Scientist: The target is the putative toxin-antitoxin system toxin component, PIN family, from unclassified Candidatus Hydrogenedentes.

Target sequence: MFRVVIDTNIFFSAFLGGKPQKTVIRALRNDTLLISPALRSEILRVPAMISDKLGVLLFNEAGAYIEELLQHFQMVNVRRHIVLCRDPADDLLLCLAASGNADFIVTGDKDLLSLTSEELLRHGVRAKIIRPAEYLEIPHVS

Starting minibinder: NLLKEKQPLFMPALAQLNDEQAAEVAKMMGFNPDNDFDDEIPEGLSPAEIMRIRAQRFFEEVAQ

Predicted complex (target, then binder):
């Protein structure tokens, strides 16, 4: 139904509970989750970093579960270069949203949430930037 | 289904964590205690146990 981008923190919150968890489950069932090679790489670094830092080698193998989950996302070839945010990782999300024609970016990042629709449209981003609670309030066909 | 097959790799990793490690892993994964948690968690559970319950709920919902 909708084309949705989630940031890395929202993605991993799926395993941590709360409204972000409900958001990811709902998007997997009812919408199209978008991903880019750069965002995929960012996500896959997390279990590797946990394994390296804490010495829990099984977290590298947990990455295989995450890789399979990401196969349910739609891969987007990013053809845009956007430099707008303080954090380059946030620009990554904007590039994906522009290239994939996203309807929503779901995030808790205040820097992203503060961007105006005028700024976003100037860079080819039609997506509305919203919080998990706002995404869950959008009517969906059940 | 590959998701069901690969789920056992993630849960054993979580089970190895003590409470301090579970808190650090949650922080590295972006856990924010100020998030809206409207789930029910039994009283008296350790942070590691809470993490495992929440992850298991996700796995069950995705596997259908």
């Amino acid at each position: 139904m909708f084309r949705v981008v989630i940031d890395t923190n929202i993605f991993f919150s799926a395993f941590l509970g709360g409204k972000p968890q409900k958001t990811v489950i709902r998007a997997l069932r009812n919408d199209t989750l978008l991903i880019s090679p750069a965002l995929r790489s960012e996500i896959l670094r997390v279990p590797a970093m946990i394994s390296d830092k804490l010495g829990v080698l099984l977290f590298n193998e947990a990455g295989a579960y995450i890789e399979e989950l990401l196969q349910h996302f739609q891969m987007v070839n990013v053809r845009r270069h956007i430099v707008l945010c303080r954090d380059p990782a946030d620009d990554l999300l904007l590039c994906l949203a522009a290239s994939g024609n996203a309807d929503f970016i779901v995030t808790g990042d205040k820097d992203l949430l503060s961007l105006t629709s005028e700024e976003l449209l100037r860079h080819g981003v039609r997506a509305k930037i919203i919080r998990p609670a706002e995404y869950l309030e959008i009517p969906h066909v059940s | 289904n590959l998701l069901k097959e690969k789920q056992p790799l993630f849960m054993p990793a979580l089970a190895q964590l003590n409470d301090e490690q579970a808190a650090e892993v949650a922080k590295m994964m972006g856990f924010n205690p100020d998030n809206d948690f409207d789930d029910e968690i039994p009283e008296g559970l350790s942070p590691a146990e809470i993490m495992r319950i929440r992850a298991q709920r996700f796995f069950e919902e995705v596997a259908q």

Colleague: All structures and binding effects here are computed predictions, with nothing measured in a laboratory.

Scientist: The first mutant changes binder phenylalanines 31 and 37 to tyrosine. In the loop, Phe31 rests on target Leu16, and Phe37 on target Gly17 and Gly18. Is association predicted to weaken or strengthen?

Colleague: To strengthen, so this becomes the reference, the design we build on. Binder Tyr31 keeps its contact, while Tyr37 meets target Leu16 and hydrogen-bonds to target Ser13. That bond may explain the gain, though neither substitution is tested alone.

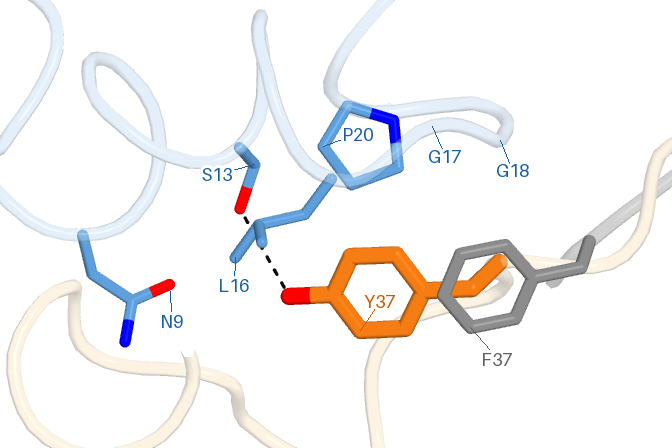
Phenylalanine 37 to tyrosine, old side chain gray and new orange, with target residues including Ser13 and Leu16 in blue. Throughout, dashed lines are the polar contacts of just the one model drawn; the description keeps to bonds found in a majority of the models.

Scientist: Next come binder leucine 9 to phenylalanine, beside target Glu61, and tyrosine 37 to threonine, at that Ser13 bond. Can this mutant out-bind the reference?

Colleague: No, it is predicted to fall short. Binder Phe9 still meets target Glu61, but Thr37 has no stable contact, and binder Asp36 loses target Lys19. Threonine is probably too short to anchor the loop.

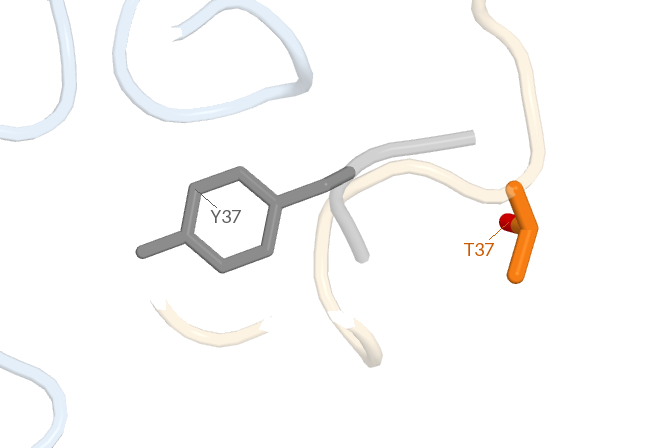
Tyrosine 37 to threonine, the old binder overlaid on the new pose, with no target residue near enough to draw.

Scientist: Take binder leucine 9 to alanine, again by target Glu61, with phenylalanine 58 to isoleucine. That third-helix ring lies against target Ala14, Phe15, Val24, Ile25, Leu28 and Leu69. Is this worth pursuing?

Colleague: No, predicted binding is far worse. Binder Ala9 only grazes target Leu58, and Ile58 keeps the patch except target Leu28. A smaller, branched side chain may fill it poorly, though the alanine could also matter.

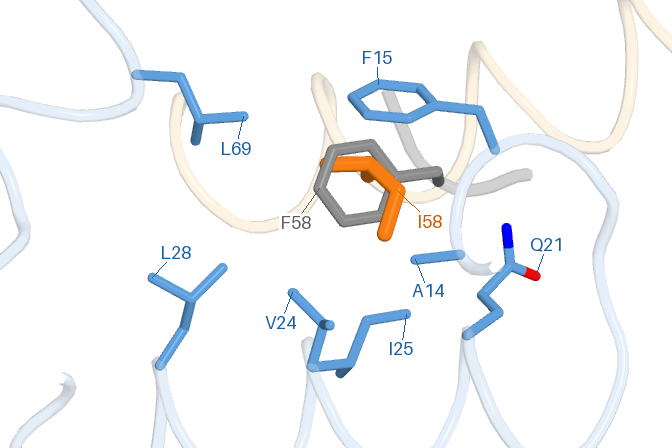
Phenylalanine 58 to isoleucine, with target Phe15, Ile25, Leu28 and Leu69.

Scientist: Tell me plainly whether binder methionine 28 to tryptophan with valine 62 to methionine helps or harms. Met28 contacts target Met49, Ile50 and Lys53; Val62 skims target Leu28, Tyr65 and Leu69.

Colleague: It harms predicted binding. The tryptophan keeps the same partners and the new methionine settles on target Leu28, but binder Leu14 and Leu17 lose target Phe59. Extra bulk may push neighbouring contacts apart.

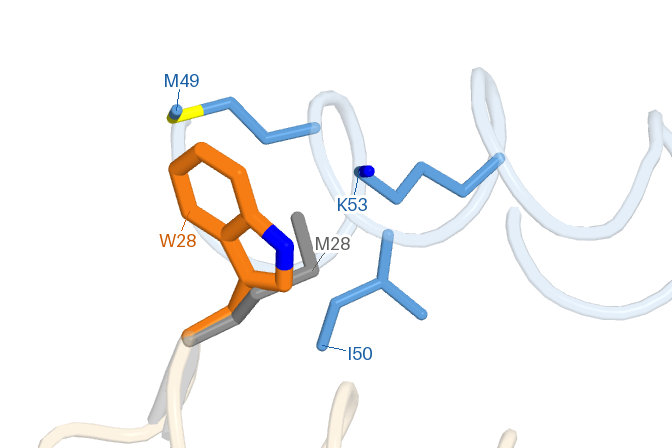
Methionine 28 to tryptophan, with target Met49, Ile50 and Lys53.

Scientist: Now binder phenylalanine 10 to arginine and tyrosine 37 to isoleucine. Phe10 sits against target Phe15, Ala62 and Tyr65, and Tyr37 against target Ser13 and Leu16. Does association weaken or strengthen?

Colleague: It is predicted to weaken greatly, with no reliable placement of the binder. Putting a charge in a hydrophobic patch while removing the loop's hydroxyl is a plausible cause.

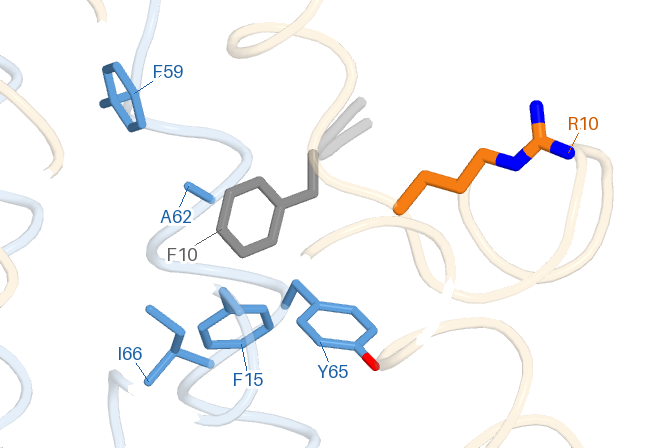
Phenylalanine 10 to arginine, overlaid on the earlier pose, with target Phe15, Ala62 and Tyr65.

Scientist: What about binder leucine 2 to phenylalanine, by target Glu68, and phenylalanine 58 to leucine, in the patch around target Phe15? Can that out-bind the reference?

Colleague: No, it falls far short in the prediction. The pose is too uncertain to read contacts from, but leucine, like isoleucine, may be a poor substitute for the flat ring.

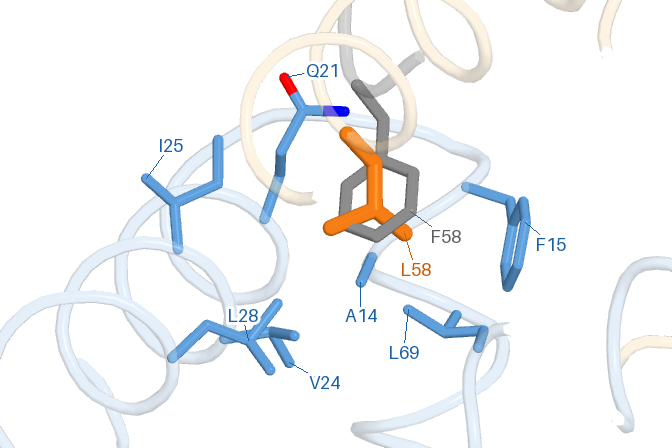
Phenylalanine 58 to leucine, with target Phe15, Val24, Ile25 and Leu69.

Scientist: In that same patch, try binder phenylalanine 58 to tyrosine, plus glutamate 61 to threonine. Glu61 touches target Ile25 and forms a salt bridge with target Arg29. Is this one worth pursuing?

Colleague: No, modelled binding is much worse. The binder shifts, Thr61 has no lasting contact, and Tyr58 moves to target Leu16, Gly17 and Gln21, hydrogen-bonding to the last. The hydrophobic patch may not tolerate a hydroxyl.

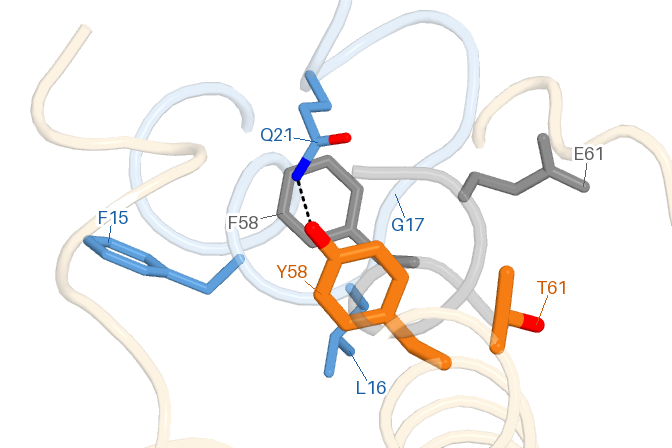
Phenylalanine 58 to tyrosine and glutamate 61 to threonine, the old binder overlaid on the new pose, with target Leu16, Gly17 and Gln21.

Scientist: Binder asparagine 35 to leucine changes a loop residue resting on target Pro20. Plainly, does it help or harm?

Colleague: It helps predicted binding and becomes the reference. Binder Leu35 keeps target Pro20 and adds Pro132, while binder Asn32 gains a hydrogen bond to the backbone of target Gly108. Leucine probably suits those nonpolar proline rings better than an amide does.

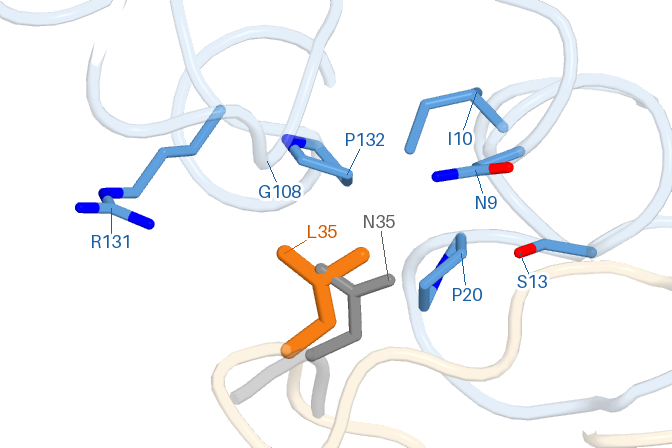
Asparagine 35 to leucine, with target Pro20, Gly108 and Pro132.

Scientist: Next are binder alanine 13 to arginine and tyrosine 31 to alanine. Ala13 contacts target Leu58, and Tyr31 now only brushes target Leu16. Is association weaker or stronger?

Colleague: Much weaker, as computed. Binder Arg13 adds a salt bridge to target Glu61, but Ala31 makes only faint contact, and the loop's hydrogen bonds to target Gly108 and Ser13 vanish. The lost ring may support the loop's shape, or arginine may disturb the first helix.

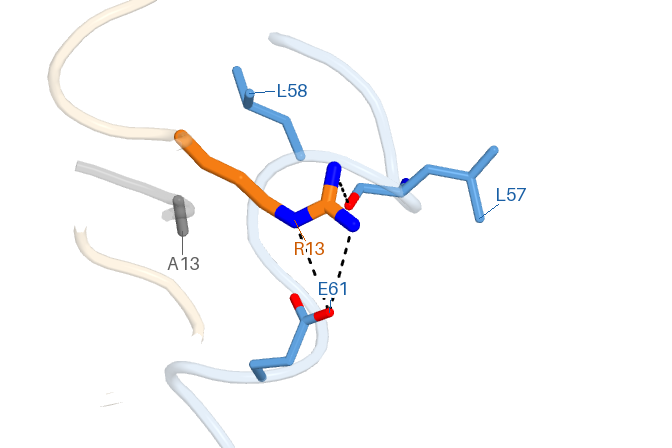
Alanine 13 to arginine, with target Leu57, Leu58 and Glu61.

Scientist: Consider binder leucine 14 to glutamine with phenylalanine 58 to tyrosine. Leu14 has no consistent target contact, while Phe58 occupies its hydrophobic patch. Can this beat the reference?

Colleague: No, it is expected to bind far less well. Binder Gln14 finds no steady partner, the pose moves, and Tyr58 retains only target Phe15. Again the hydroxyl is a suspect, though glutamine could unsettle the binder's fold.

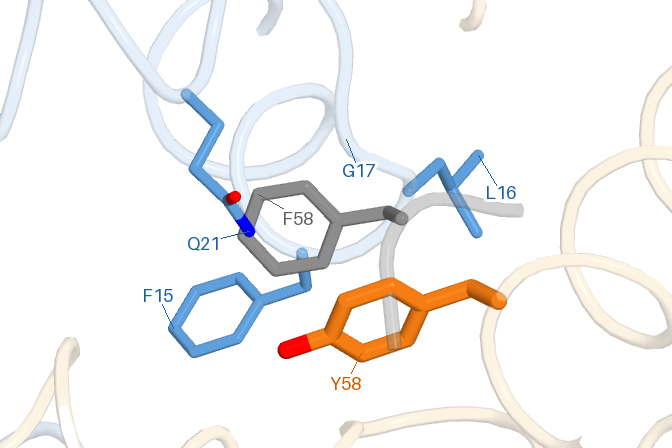
Phenylalanine 58 to tyrosine, the old binder overlaid on the new pose, with target Phe15, Leu16 and Gln21.

Scientist: Is binder aspartate 34 to tyrosine with glutamine 64 to tryptophan worth pursuing? The originals only graze target Lys110 and Arg29, respectively.

Colleague: No, predicted binding drops sharply and no dependable pose emerges. Such light contacts don't explain so large a loss.

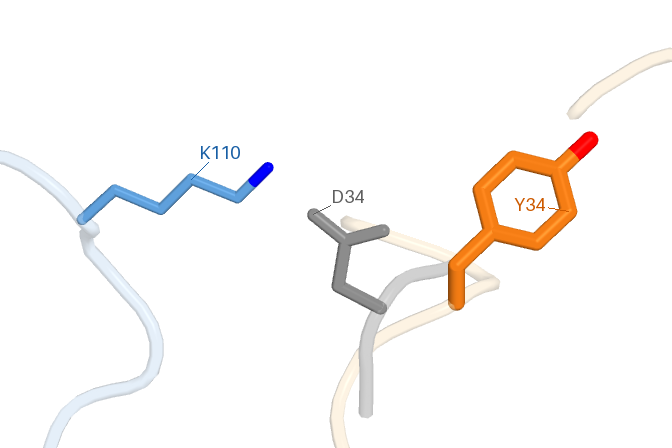
Aspartate 34 to tyrosine, with target Lys110.

Scientist: Tell me whether binder glutamate 24 to aspartate with methionine 51 to glutamate helps or harms. Glu24 forms a salt bridge with target Lys53, and Met51 skims target Phe15 and Leu16.

Colleague: It greatly harms modelled binding. Binder Asp24 loses the bridge, and Glu51 just brushes target Phe15. Aspartate may be too short, and a charge beside that hydrophobic surface may add to the cost.

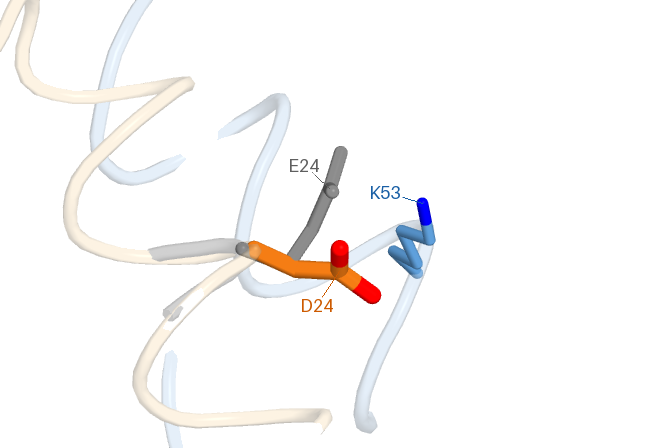
Glutamate 24 to aspartate, with target Lys53.

Scientist: Binder glycine 30 to alanine comes alone, at a loop position lightly touching target Asn9. Does it weaken or strengthen association?

Colleague: It weakens it greatly in the prediction. Binder Ala30 gains a backbone hydrogen bond to target Ser13, but binder Tyr37 loses its own bond there, and binder Asn32 loses target Gly108. Glycine probably permits a turn or close fit that even a methyl group disrupts.

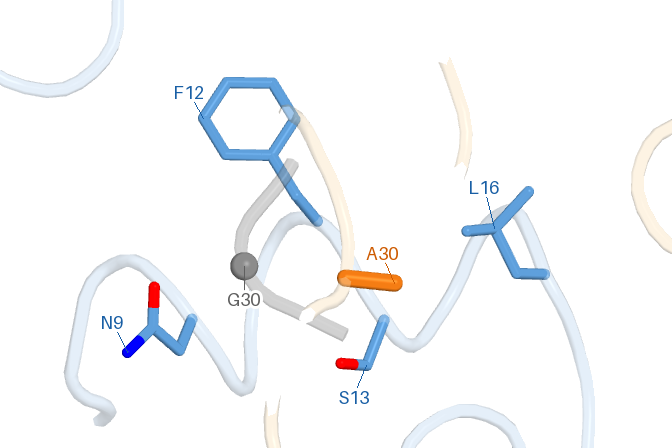
Glycine 30 to alanine, with target Asn9, Phe12, Ser13 and Leu16.

Scientist: Now binder lysine 6 to glutamate, beside target Glu68, accompanies phenylalanine 58 to tyrosine in the hydrophobic patch. Can this pair out-bind the reference?

Colleague: No, it is predicted to fall far short. The pose shifts, binder Glu6 disengages, and Tyr58 moves to target Leu16 and Gly17, hydrogen-bonding to Gln21. Charge repulsion may contribute, but every mutant carrying Tyr58 shifts, which points toward the hydroxyl.

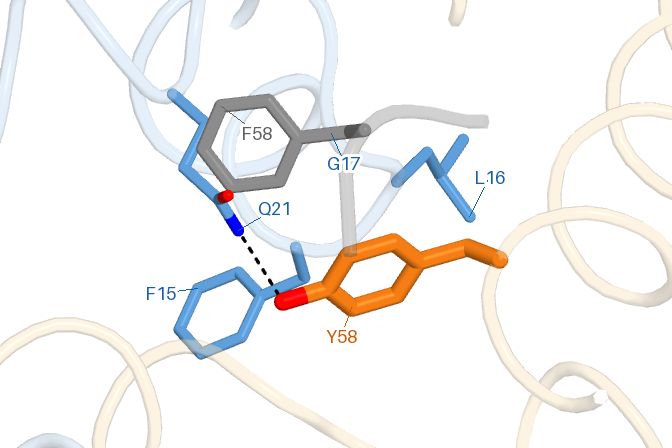
Phenylalanine 58 to tyrosine, the old binder overlaid on the new pose, with target Leu16, Gly17 and Gln21.

Scientist: What of binder arginine 57 to glutamine and phenylalanine 58 to glutamine? Arg57 hardly reaches target Gln21, while the ring lies among target Phe15, Ile25 and Leu69. Worth pursuing?

Colleague: No, computed binding is far worse, and the binder has no trustworthy placement. A polar amide presumably cannot replace the ring's hydrophobic packing.

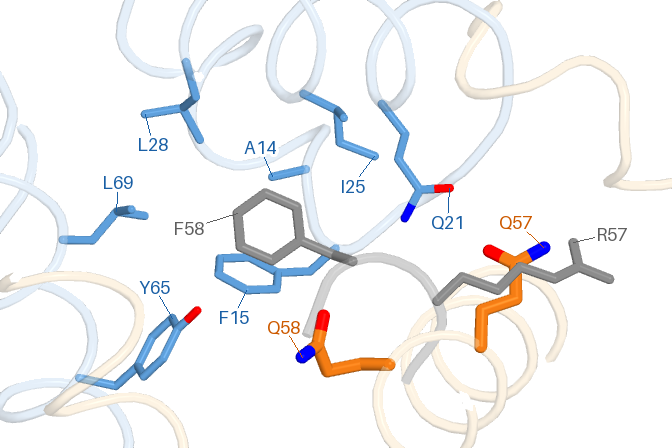
Arginine 57 and phenylalanine 58 to glutamine, overlaid on the earlier pose, with target Phe15, Gln21, Ile25 and Leu69.

Scientist: Take binder methionine 29 to phenylalanine and phenylalanine 59 to methionine. Met29 touches target Phe12, Leu16 and Ile50; binder Phe59 touches target Phe15 and Tyr65. Plainly, help or harm?

Colleague: They help predicted binding, and both enter the reference. Binder Phe29 keeps those partners and adds target Val46, while Met59 retains only target Tyr65. The ring at 29 may fill its hydrophobic site more fully, though the two effects cannot be separated.

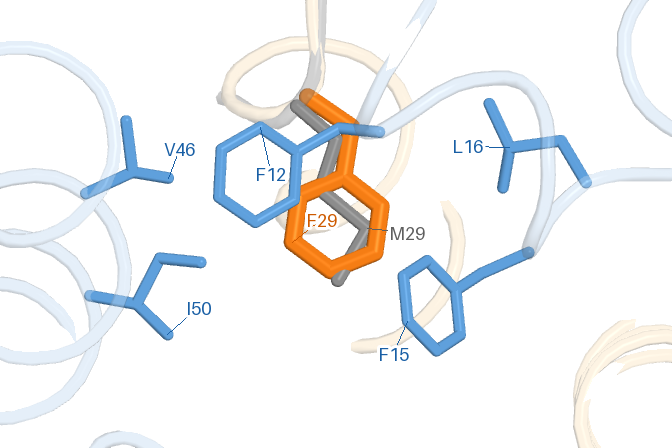
Methionine 29 to phenylalanine, with target Phe12, Leu16, Val46 and Ile50.

Scientist: Does binder leucine 2 to lysine, against target Glu68, weaken or strengthen association?

Colleague: Neither; predicted binding is about the same, so the reference stays. Binder Lys2 still touches target Glu68 without forming a salt bridge, perhaps because this helix end is too exposed for the charge to matter.

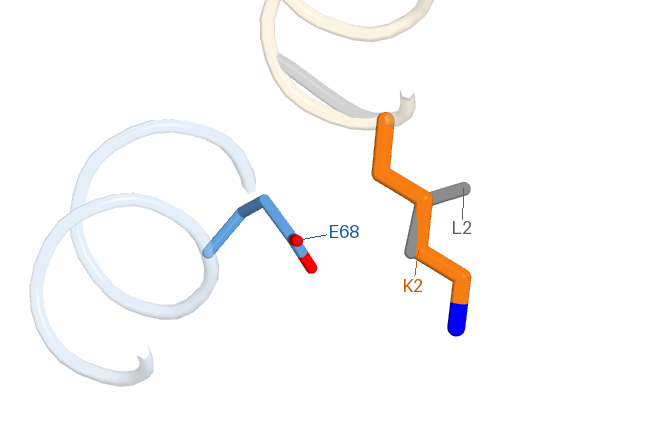
Leucine 2 to lysine, with target Glu68.

Scientist: Consider binder leucine 3 to isoleucine and methionine 59 to arginine. Leu3 lies against target Tyr65, Glu68, Leu69 and His72, and Met59 against that same tyrosine. Can this out-bind the reference?

Colleague: No, modelled binding falls far short. Binder Ile3 makes no sustained contact, and Arg59 only grazes target Tyr65. Branching near the backbone and a new charge could each spoil packing there.

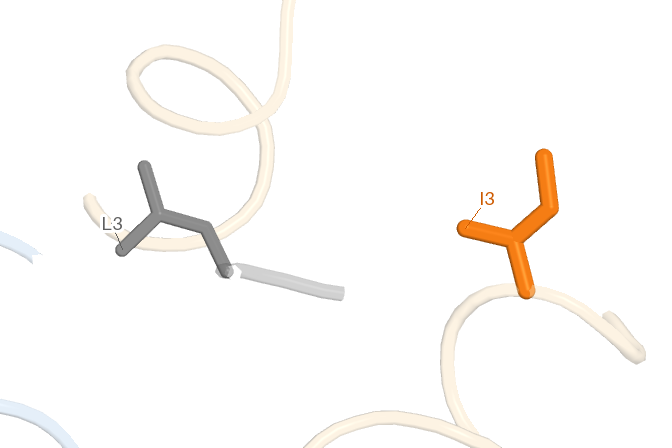
Leucine 3 to isoleucine, the old binder overlaid on the new pose, with no target residue near enough to draw.

Scientist: Which design is best overall?

Colleague: The one combining binder phenylalanines 31 and 37 to tyrosine, asparagine 35 to leucine, methionine 29 to phenylalanine and phenylalanine 59 to methionine. It is predicted to bind far better than the start, with a confidently modelled interface.

Final sequence: NLLKEKQPLFMPALAQLNDEQAAEVAKMFGYNPDLDYDDEIPEGLSPAEIMRIRAQRFMEEVAQ

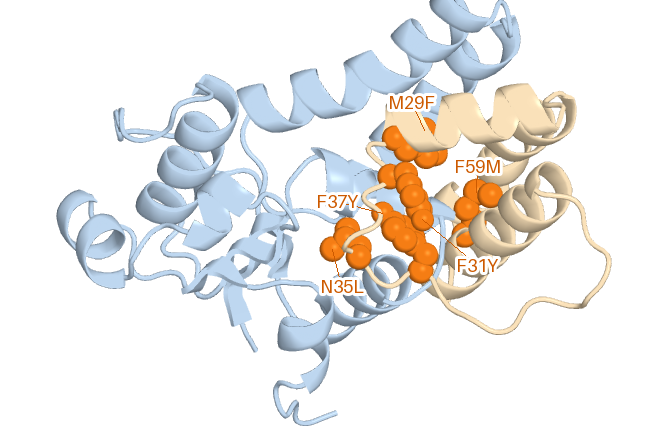
The final complex, target pale blue and binder pale orange, with side chains that differ from the start as orange spheres.

Scientist: So what does this target want from a binder?

Colleague: The predictions favor hydrophobic side chains on all three binder helices: Leu3 and Phe10 around target Tyr65, Phe29 by target Phe12 and Val46, and Phe58 among target Phe15, Ile25 and Leu69. In the binder's loop, they favor glycine at 30, leucine at 35 against the target's prolines, and tyrosine at 37 bonding to target Ser13, with Tyr31 retained. They also favor keeping binder Glu24 and Glu61, which reach target Lys53 and Arg29.

They disfavor every replacement tried for binder Phe58, along with charges at binder positions 10, 51 and 59, extra bulk at 28 and 62, and shorter side chains at 24, 31 and 37. Those warnings come from paired substitutions, so individual blame is uncertain. The cleanest evidence favors a nonpolar leucine at 35 and leaving glycine 30 alone.